Q: The target is a DUF2795 domain-containing protein from the Microgenomates group.

Target sequence: MLDDATKQKIREHIATHHDGFPTTKAKLVEACNDMSDFSEDDKKWFMDTLPDGDYNSAEEVTTALGL

Starting nanobody: QVQLVESGGGLVQPGGSLRLSCAASGSIGRYLASGWYRQAPGKQRELVAHITDSGSTNYADSVKGRFTISRDNAKNTVYLQMNSLKPEDTAVYYCNELYAVPNPDNPGRTIIPLSWGQGTQVTVSS

A model of the two together, with the target as the first chain:
């Protein structure tokens, strides 16, 4: 389970750093894996937790993750 | 389109309990996840509890040990059992349920449409 600081960091990256929507899980995972300020456990959590599918907004992503 | 109906809110004294329900109907695809969120006056909506199709749960620190999220998969209904209620739990509670459905614009792919219920008021006051 992620702590609150890490949850907020993930929310902010999804809200501010994505190249645009719609997007795919594969592209979101790729963007997360390029982040130097996330641990390997955080990256694994993101990949394991985000459902497969296409996403039309940052809110769809954060809601799917429980953030 | 998925339609969500929340119920179970009300007025309760501190220390009391309530059970919220969120029933999903309509064009339902493959279930993925559900959540309960709340919004108090003047505040942003915040996550309270989240449950996935695998049964994994996640709670806000402020409700751990007091609230329990659960889902009846046969009824497409998610619940929030709220025990030991405090005045700071006063808010409008919203649910969502996320389902994967076929993407009409890209056959073979899926989308995960987001929808919210209308909300149910929970008021904890002496």
């Amino acid at each position: 389970m992620l702590d609150d600081a890490t949850k907020q960091k993930i929310r902010e990256h999804i809200a501010t750093h994505h190249d645009g929507f719609p997007t795919t899980k594969a592209k979101l995972v790729e963007a997360c894996n390029d982040m130097s300020d996330f641990s390997e456990d955080d990256k694994k959590w993101f990949m394991d937790t985000l459902p497969d599918g296409d996403y039309n907004s940052a809110e769809e992503v954060t809601t799917a993750l429980g953030l | 389109q998925v339609q969500l109906v929340e119920s179970g809110g009300g007025l309760v004294q501190p220390g009391g309990s309530l059970r919220l329900s969120c029933a999903a109907s309509g064009s339902i695809g493959r279930y993925l996840a559900s959540g309960w969120y709340r919004q108090a006056p003047g505040k942003q909506r915040e996550l309270v509890a989240h449950i996935t199709d695998s049964g994994s749960t996640n709670y806000a620190d402020s409700v751990k040990g007091r609230f329990t999220i659960s889902r009846d998969n046969a009824k497409n209904t998610v619940y929030l059992q709220m025990n030991s209620l405090k005045p700071e739990d006063t808010a409008v509670y919203y649910c969502n349920e996320l389902y994967a459905v076929p993407n009409p614009d890209n056959p073979g792919r899926t989308i995960i449409p987001l929808s919210w219920g209308q909300g149910t008021q929970v008021t904890v006051s002496s």

A: All the structures and effects on binding described here are computed predictions, with no laboratory measurement behind them.

Q: Numbering each chain sequentially, what does P to I at binder position 113 do?

A: The design comes out ahead in the prediction and becomes the parent sequence. Either residue at this CDR3 position only grazes target E60. Binder I112 gains packing against target D54, while binder N103 loses its hydrogen bond to it. Removing the rigid proline may let the loop settle differently.

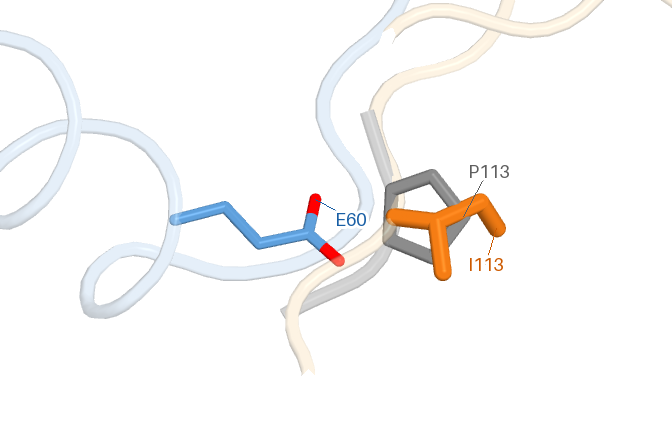
P to I at position 113 beside target E60, with the old side chain gray, the new one orange and the target blue. The close-ups each come from a single predicted structure, whose polar contacts are dashed; the text goes by what most predictions agree on, which may be fewer bonds.

Q: What about L to E at position 32 with L to F at position 98?

A: Binding is far less likely, by the model, which finds no reliable placement for the nanobody. In the parent, CDR1's L32 rests on target P51 and CDR3's L98 on target E60, T63 and A64. Either the added charge or the added bulk could spoil that packing.

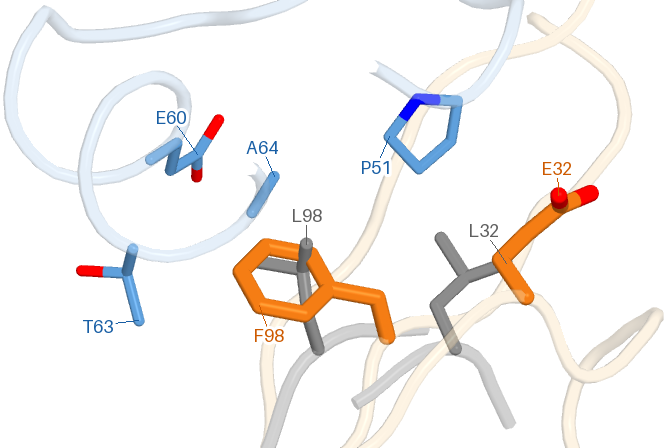
L to E at position 32 and L to F at position 98, with target P51, E60, T63 and A64.

Q: And T to K at position 110 with I to T at position 111?

A: The modelled interaction gets stronger, and both CDR3 substitutions join the parent sequence. Position 110 keeps its backbone hydrogen bond to target D54. Where isoleucine only brushed the target, threonine hydrogen-bonds to the D54 backbone and N56, and binder I112's backbone now bonds to N56 too. A hydroxyl seems suited to this polar loop, though lysine's charge may also help.

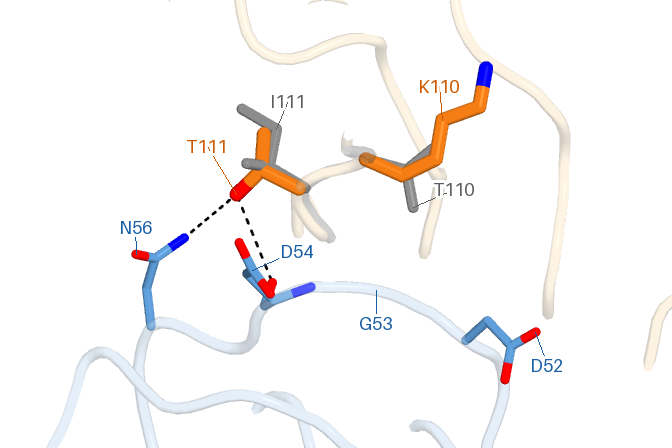
T to K at position 110 and I to T at position 111, with target D52, G53, D54 and N56.

Q: How does L to I at position 98 fare with K to D at position 110?

A: The prediction is about level, so the parent stays. Isoleucine retains target E60 and T63 but loses A64, and binder W116 gains a hydrogen bond to target E59. Position 110 holds target D54 through its backbone, which may explain why reversing its charge is tolerated.

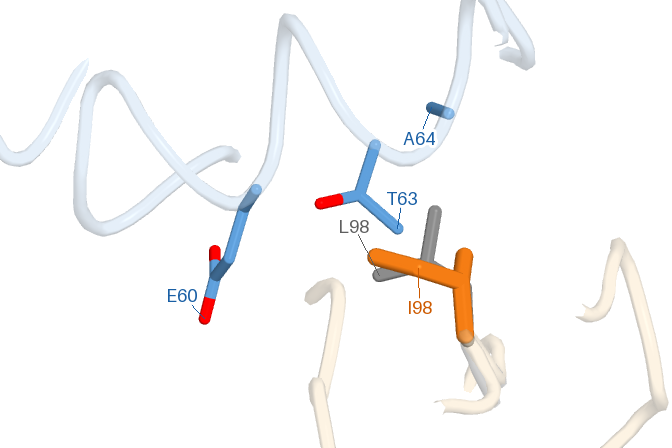
L to I at position 98, with target E60, T63 and A64.

Q: What follows from L to E at position 98 and I to M at position 112?

A: This design comes out far behind in the prediction, with no dependable bound structure. Glutamate would put a negative charge near target E60, while methionine could disturb I112's fit against target G53, D54, Y55 and E60. Their effects cannot be separated.

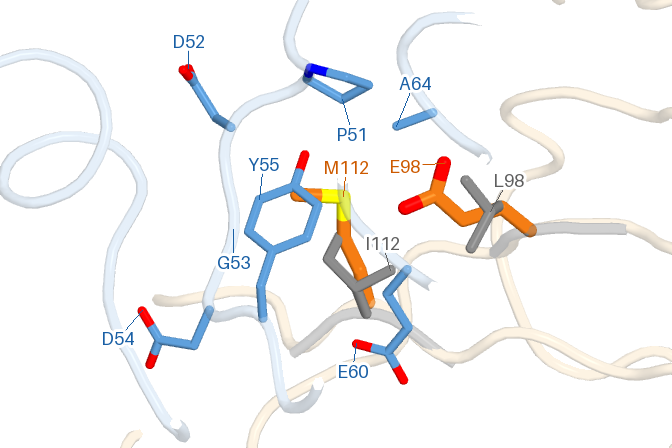
L to E at position 98 and I to M at position 112, overlaid on the parent's pose near target D54, Y55, E60 and A64.

Q: What about L to N at position 98 with L to H at position 114?

A: Binding is about as likely, by the model, and neither is kept. Asparagine sits against target T63 and A64 and hydrogen-bonds to T63. In CDR3, histidine trades leucine's packing on target T63 for a hydrogen bond to E59. New bonds also reach target K7 and G66, but binder T111 loses both of its own, so gains and losses may cancel.

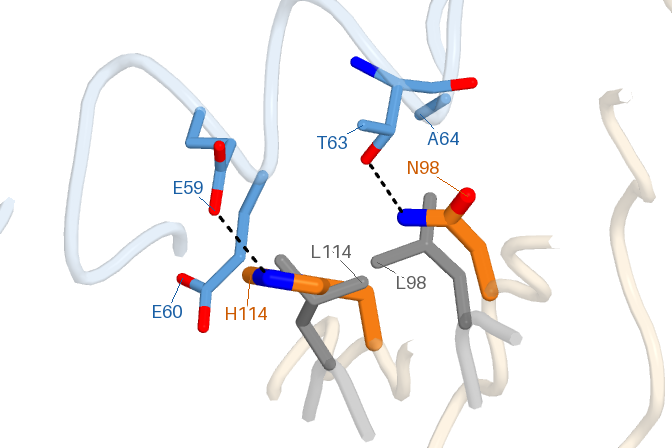
L to N at position 98 and L to H at position 114, with target E59, E60, T63 and A64.

Q: And N to S at position 106?

A: The modelled interaction hardly changes, and the parent stands. Neither residue at this CDR3 position makes lasting contact with the target. Binder T111 loses its bond to the target's D54 backbone at no evident cost.

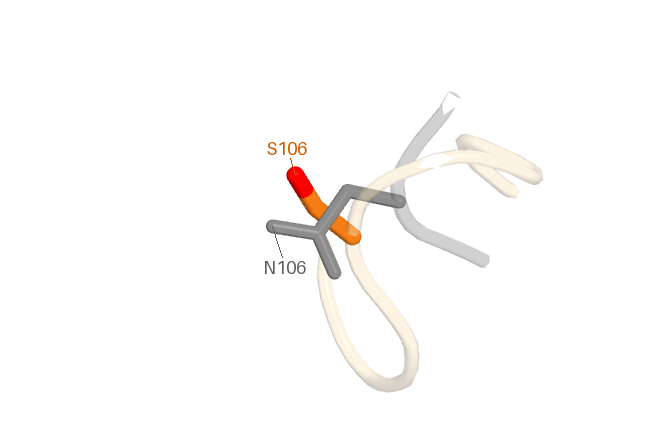
N to S at position 106, with no target residue near enough to draw.

Q: What happens with N to Y at position 58 and L to K at position 98?

A: The design is much less likely to bind, by the model, and cannot be placed with confidence. N58, in CDR2, only skims target G66, whereas L98 packs against the target's helix. Putting a charge into that packing is a plausible cause, but tyrosine may contribute.

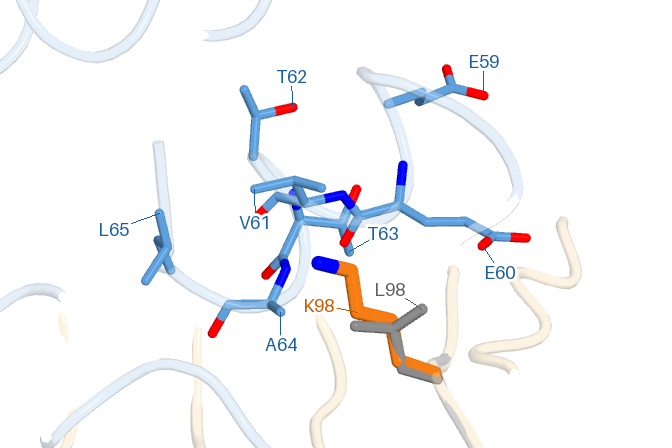
L to K at position 98, overlaid on the parent's pose beside target E59 through L65.

Q: How about N to T at position 96 with K to Y at position 110?

A: It falls far behind in the prediction, without a convincing binding arrangement. In the parent, CDR3's N96 scarcely reaches target T63 and K110 bonds through its backbone, so the contacts do not explain the drop.

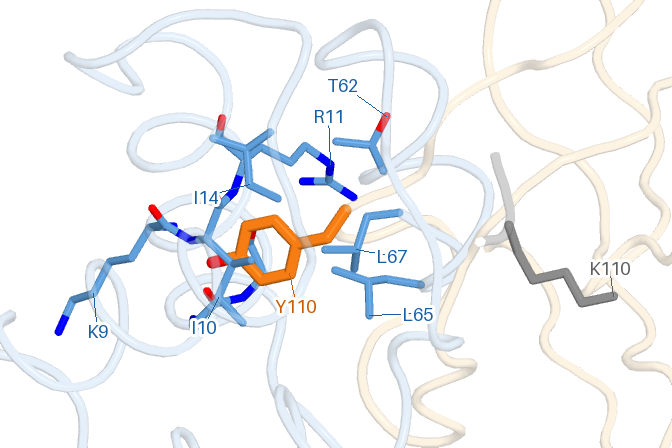
K to Y at position 110, overlaid on the parent's pose, with target residues including K7, I10, R11 and L65.

Q: What do T to N at position 52 and I to G at position 113 do?

A: Binding becomes more likely, by the model, and this is the new parent sequence. Position 52, in CDR2, has no stable target contact before or after, and 113 still only grazes target E60. Binder T111 even loses its bond to the target's D54 backbone. The contacts leave the gain unexplained, and neither substitution can take sole credit.

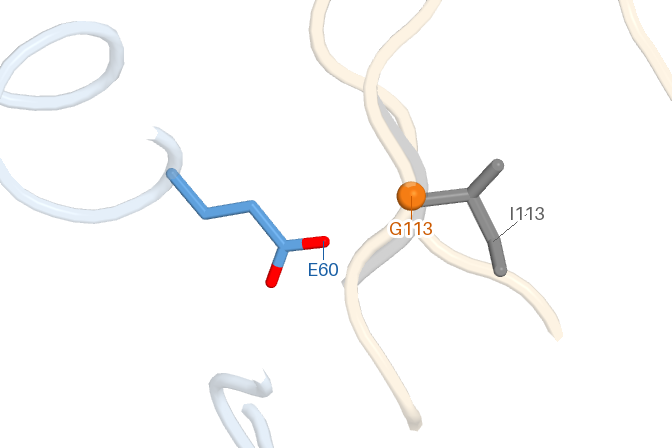
I to G at position 113, with target E60.

Q: And I to V at position 112?

A: The prediction stays about even, so isoleucine remains. Valine preserves the packing on target G53, D54, Y55 and E60 and the backbone bonds to D54 and N56. Isoleucine's extra carbon appears dispensable.

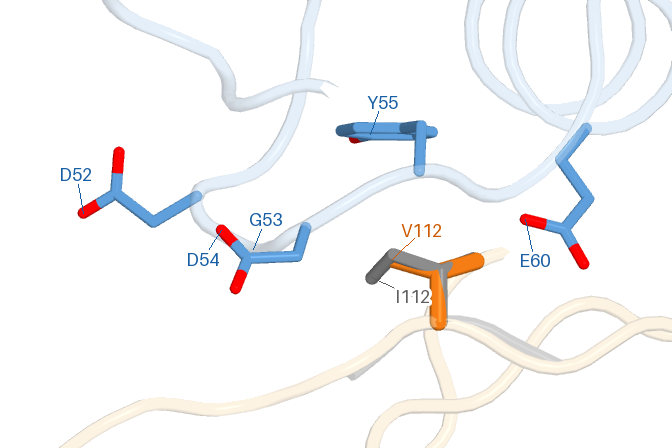
I to V at position 112, with target D52 through Y55 and E60.

Q: What about V to A at position 101 with G to K at position 113?

A: The modelled interaction is about as strong, and the parent is unchanged. CDR3 position 101 makes no steady contact either way, and lysine, despite its opposite charge, only brushes target E60. Binder L114 loses its packing on that glutamate.

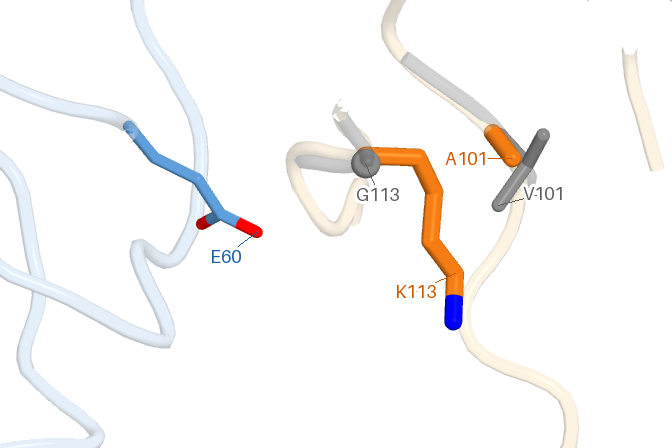
V to A at position 101 and G to K at position 113, with target E60.

Q: What does L to Y at position 98 do?

A: It leaves the design far behind in the prediction, with no trustworthy placement. Here the loss traces to position 98 alone. The space leucine fills against target E60, T63 and A64 probably cannot take a large aromatic ring, which also fits the phenylalanine design.

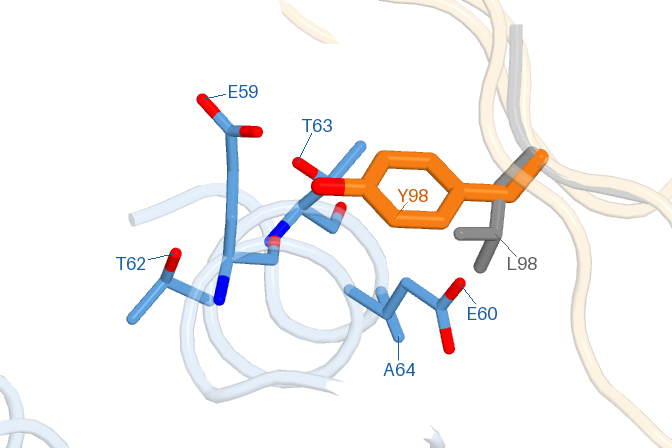
L to Y at position 98, overlaid on the parent's pose near target E60, T63 and A64.

Q: And L to T at position 114?

A: The modelled interaction gets much weaker. Leucine spans target E59, E60 and T63, but threonine reaches only E60. Binder I112 also loses its packing on target D54 and its bond to N56. A short side chain branched near the backbone seems unable to cover this stretch of helix.

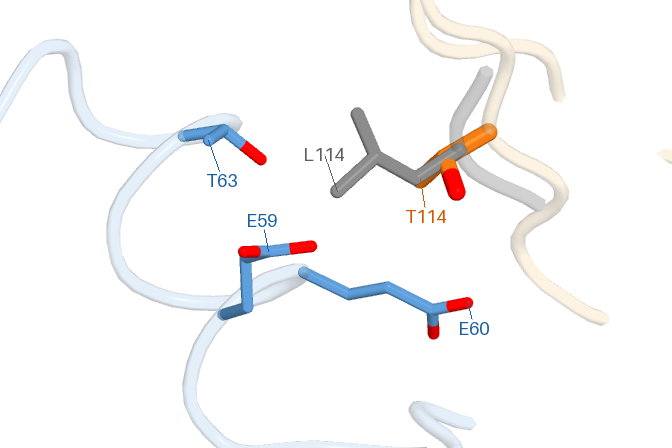
L to T at position 114, with target E59, E60 and T63.

Q: How does R to D at position 109 fare with I to L at position 112?

A: This design is less likely to bind, by the model. CDR3's R109 forms a salt bridge with target D54, which aspartate cannot replace. Leucine keeps the backbone bonds at 112 but packs only against target Y55. Either loss could matter.

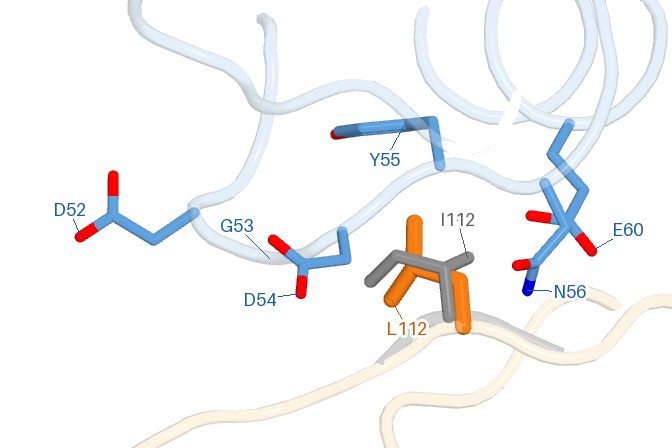
I to L at position 112, with target D52 through N56 and E60.

Q: What about K to L at position 110 with I to V at position 112?

A: It roughly ties with the parent in the prediction and is not carried forward. Leucine maintains the backbone bond to target D54, and valine again reproduces isoleucine's contacts. A positive charge at 110 appears unnecessary.

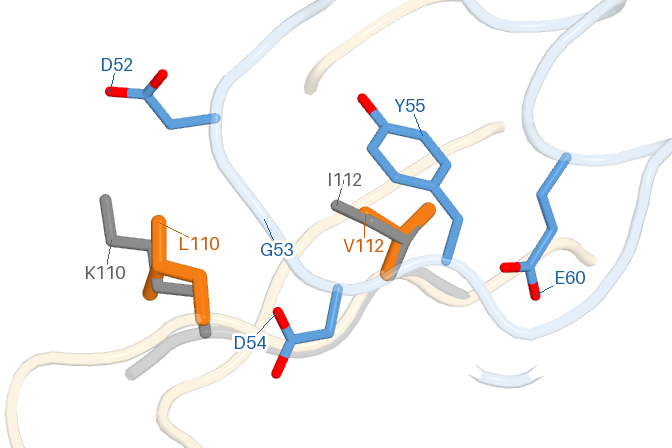
K to L at position 110 and I to V at position 112, with target D52 through Y55 and E60.

Q: And N to D at position 96 with T to E at position 111?

A: By the model, binding is far less likely, and no reliable complex emerges. The parent's T111 hydrogen-bonds to target N56, and its N96 lies at the fringe of target T63. Two added negative charges may be repelled by this acidic surface, though neither is tested alone.

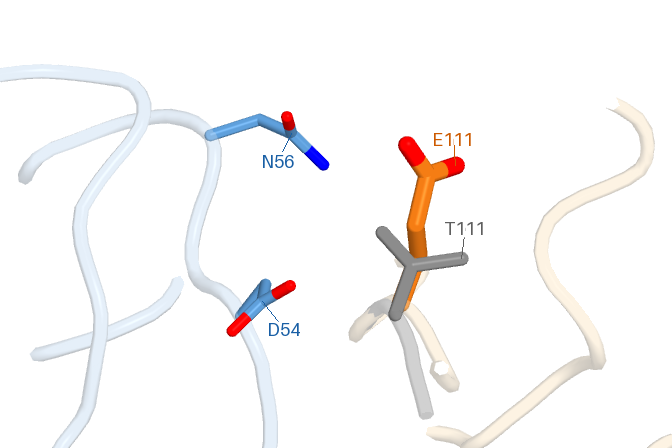
T to E at position 111, overlaid on the parent's pose beside target D54 and N56.

Q: What happens with N to L at position 96 and L to I at position 114?

A: The modelled interaction weakens sharply. Leucine at 96 gains packing on target T63, but isoleucine at 114 loses target E59. Binder L98 slips off target E60, and binder I112 loses its packing on target D54 and its bond to N56. The resemblance to threonine at 114 suggests that branching near the backbone fits poorly, although position 96 may share the blame.

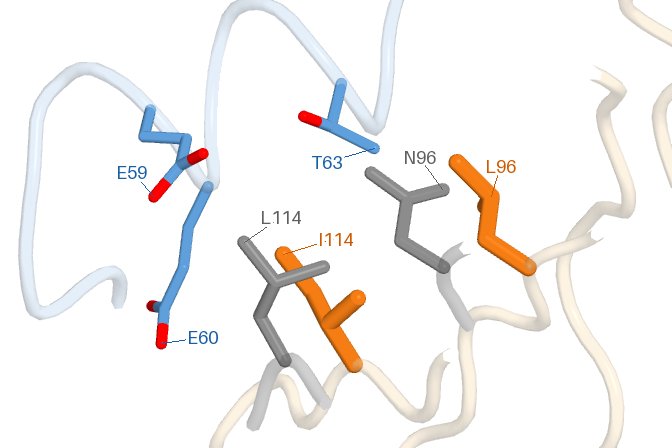
N to L at position 96 and L to I at position 114, with target E59, E60 and T63.

Q: Which design is best overall?

A: The parent sequence carrying N52, K110, T111 and G113 comes out far ahead of the start in the prediction, with moderate confidence in its modelled interface.

Final sequence: QVQLVESGGGLVQPGGSLRLSCAASGSIGRYLASGWYRQAPGKQRELVAHINDSGSTNYADSVKGRFTISRDNAKNTVYLQMNSLKPEDTAVYYCNELYAVPNPDNPGRKTIGLSWGQGTQVTVSS

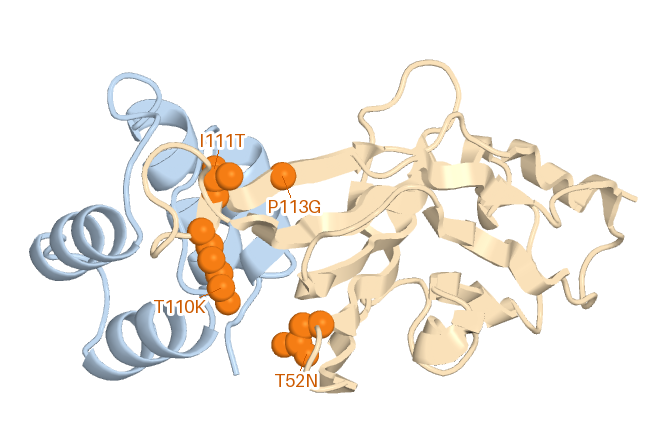
The final complex, with the target pale blue, the binder pale orange and side chains that differ from the start as orange spheres.

Q: What does this target want from a binder?

A: The predictions favor a CDR3 that grips both the target's G53 to N56 loop and its E59 to A64 helix. Along the loop, that means isoleucine or valine at binder position 112, probably supported by a hydrogen-bonding threonine at 111 and a salt-bridging arginine at 109. Position 110 bonds through its backbone and accepts lysine, aspartate or leucine, while 113 does better without proline.

Against the helix, the predictions favor leucines at binder positions 98 and 114, although isoleucine at 98, or asparagine there with histidine at 114, appears in designs that hold level. They disfavor tyrosine at 98 and threonine at 114. Less certainly, since these substitutions come in pairs, they also argue against phenylalanine or a charge at 98, isoleucine at 114, replacing N96, and acidic residues at 109 or 111.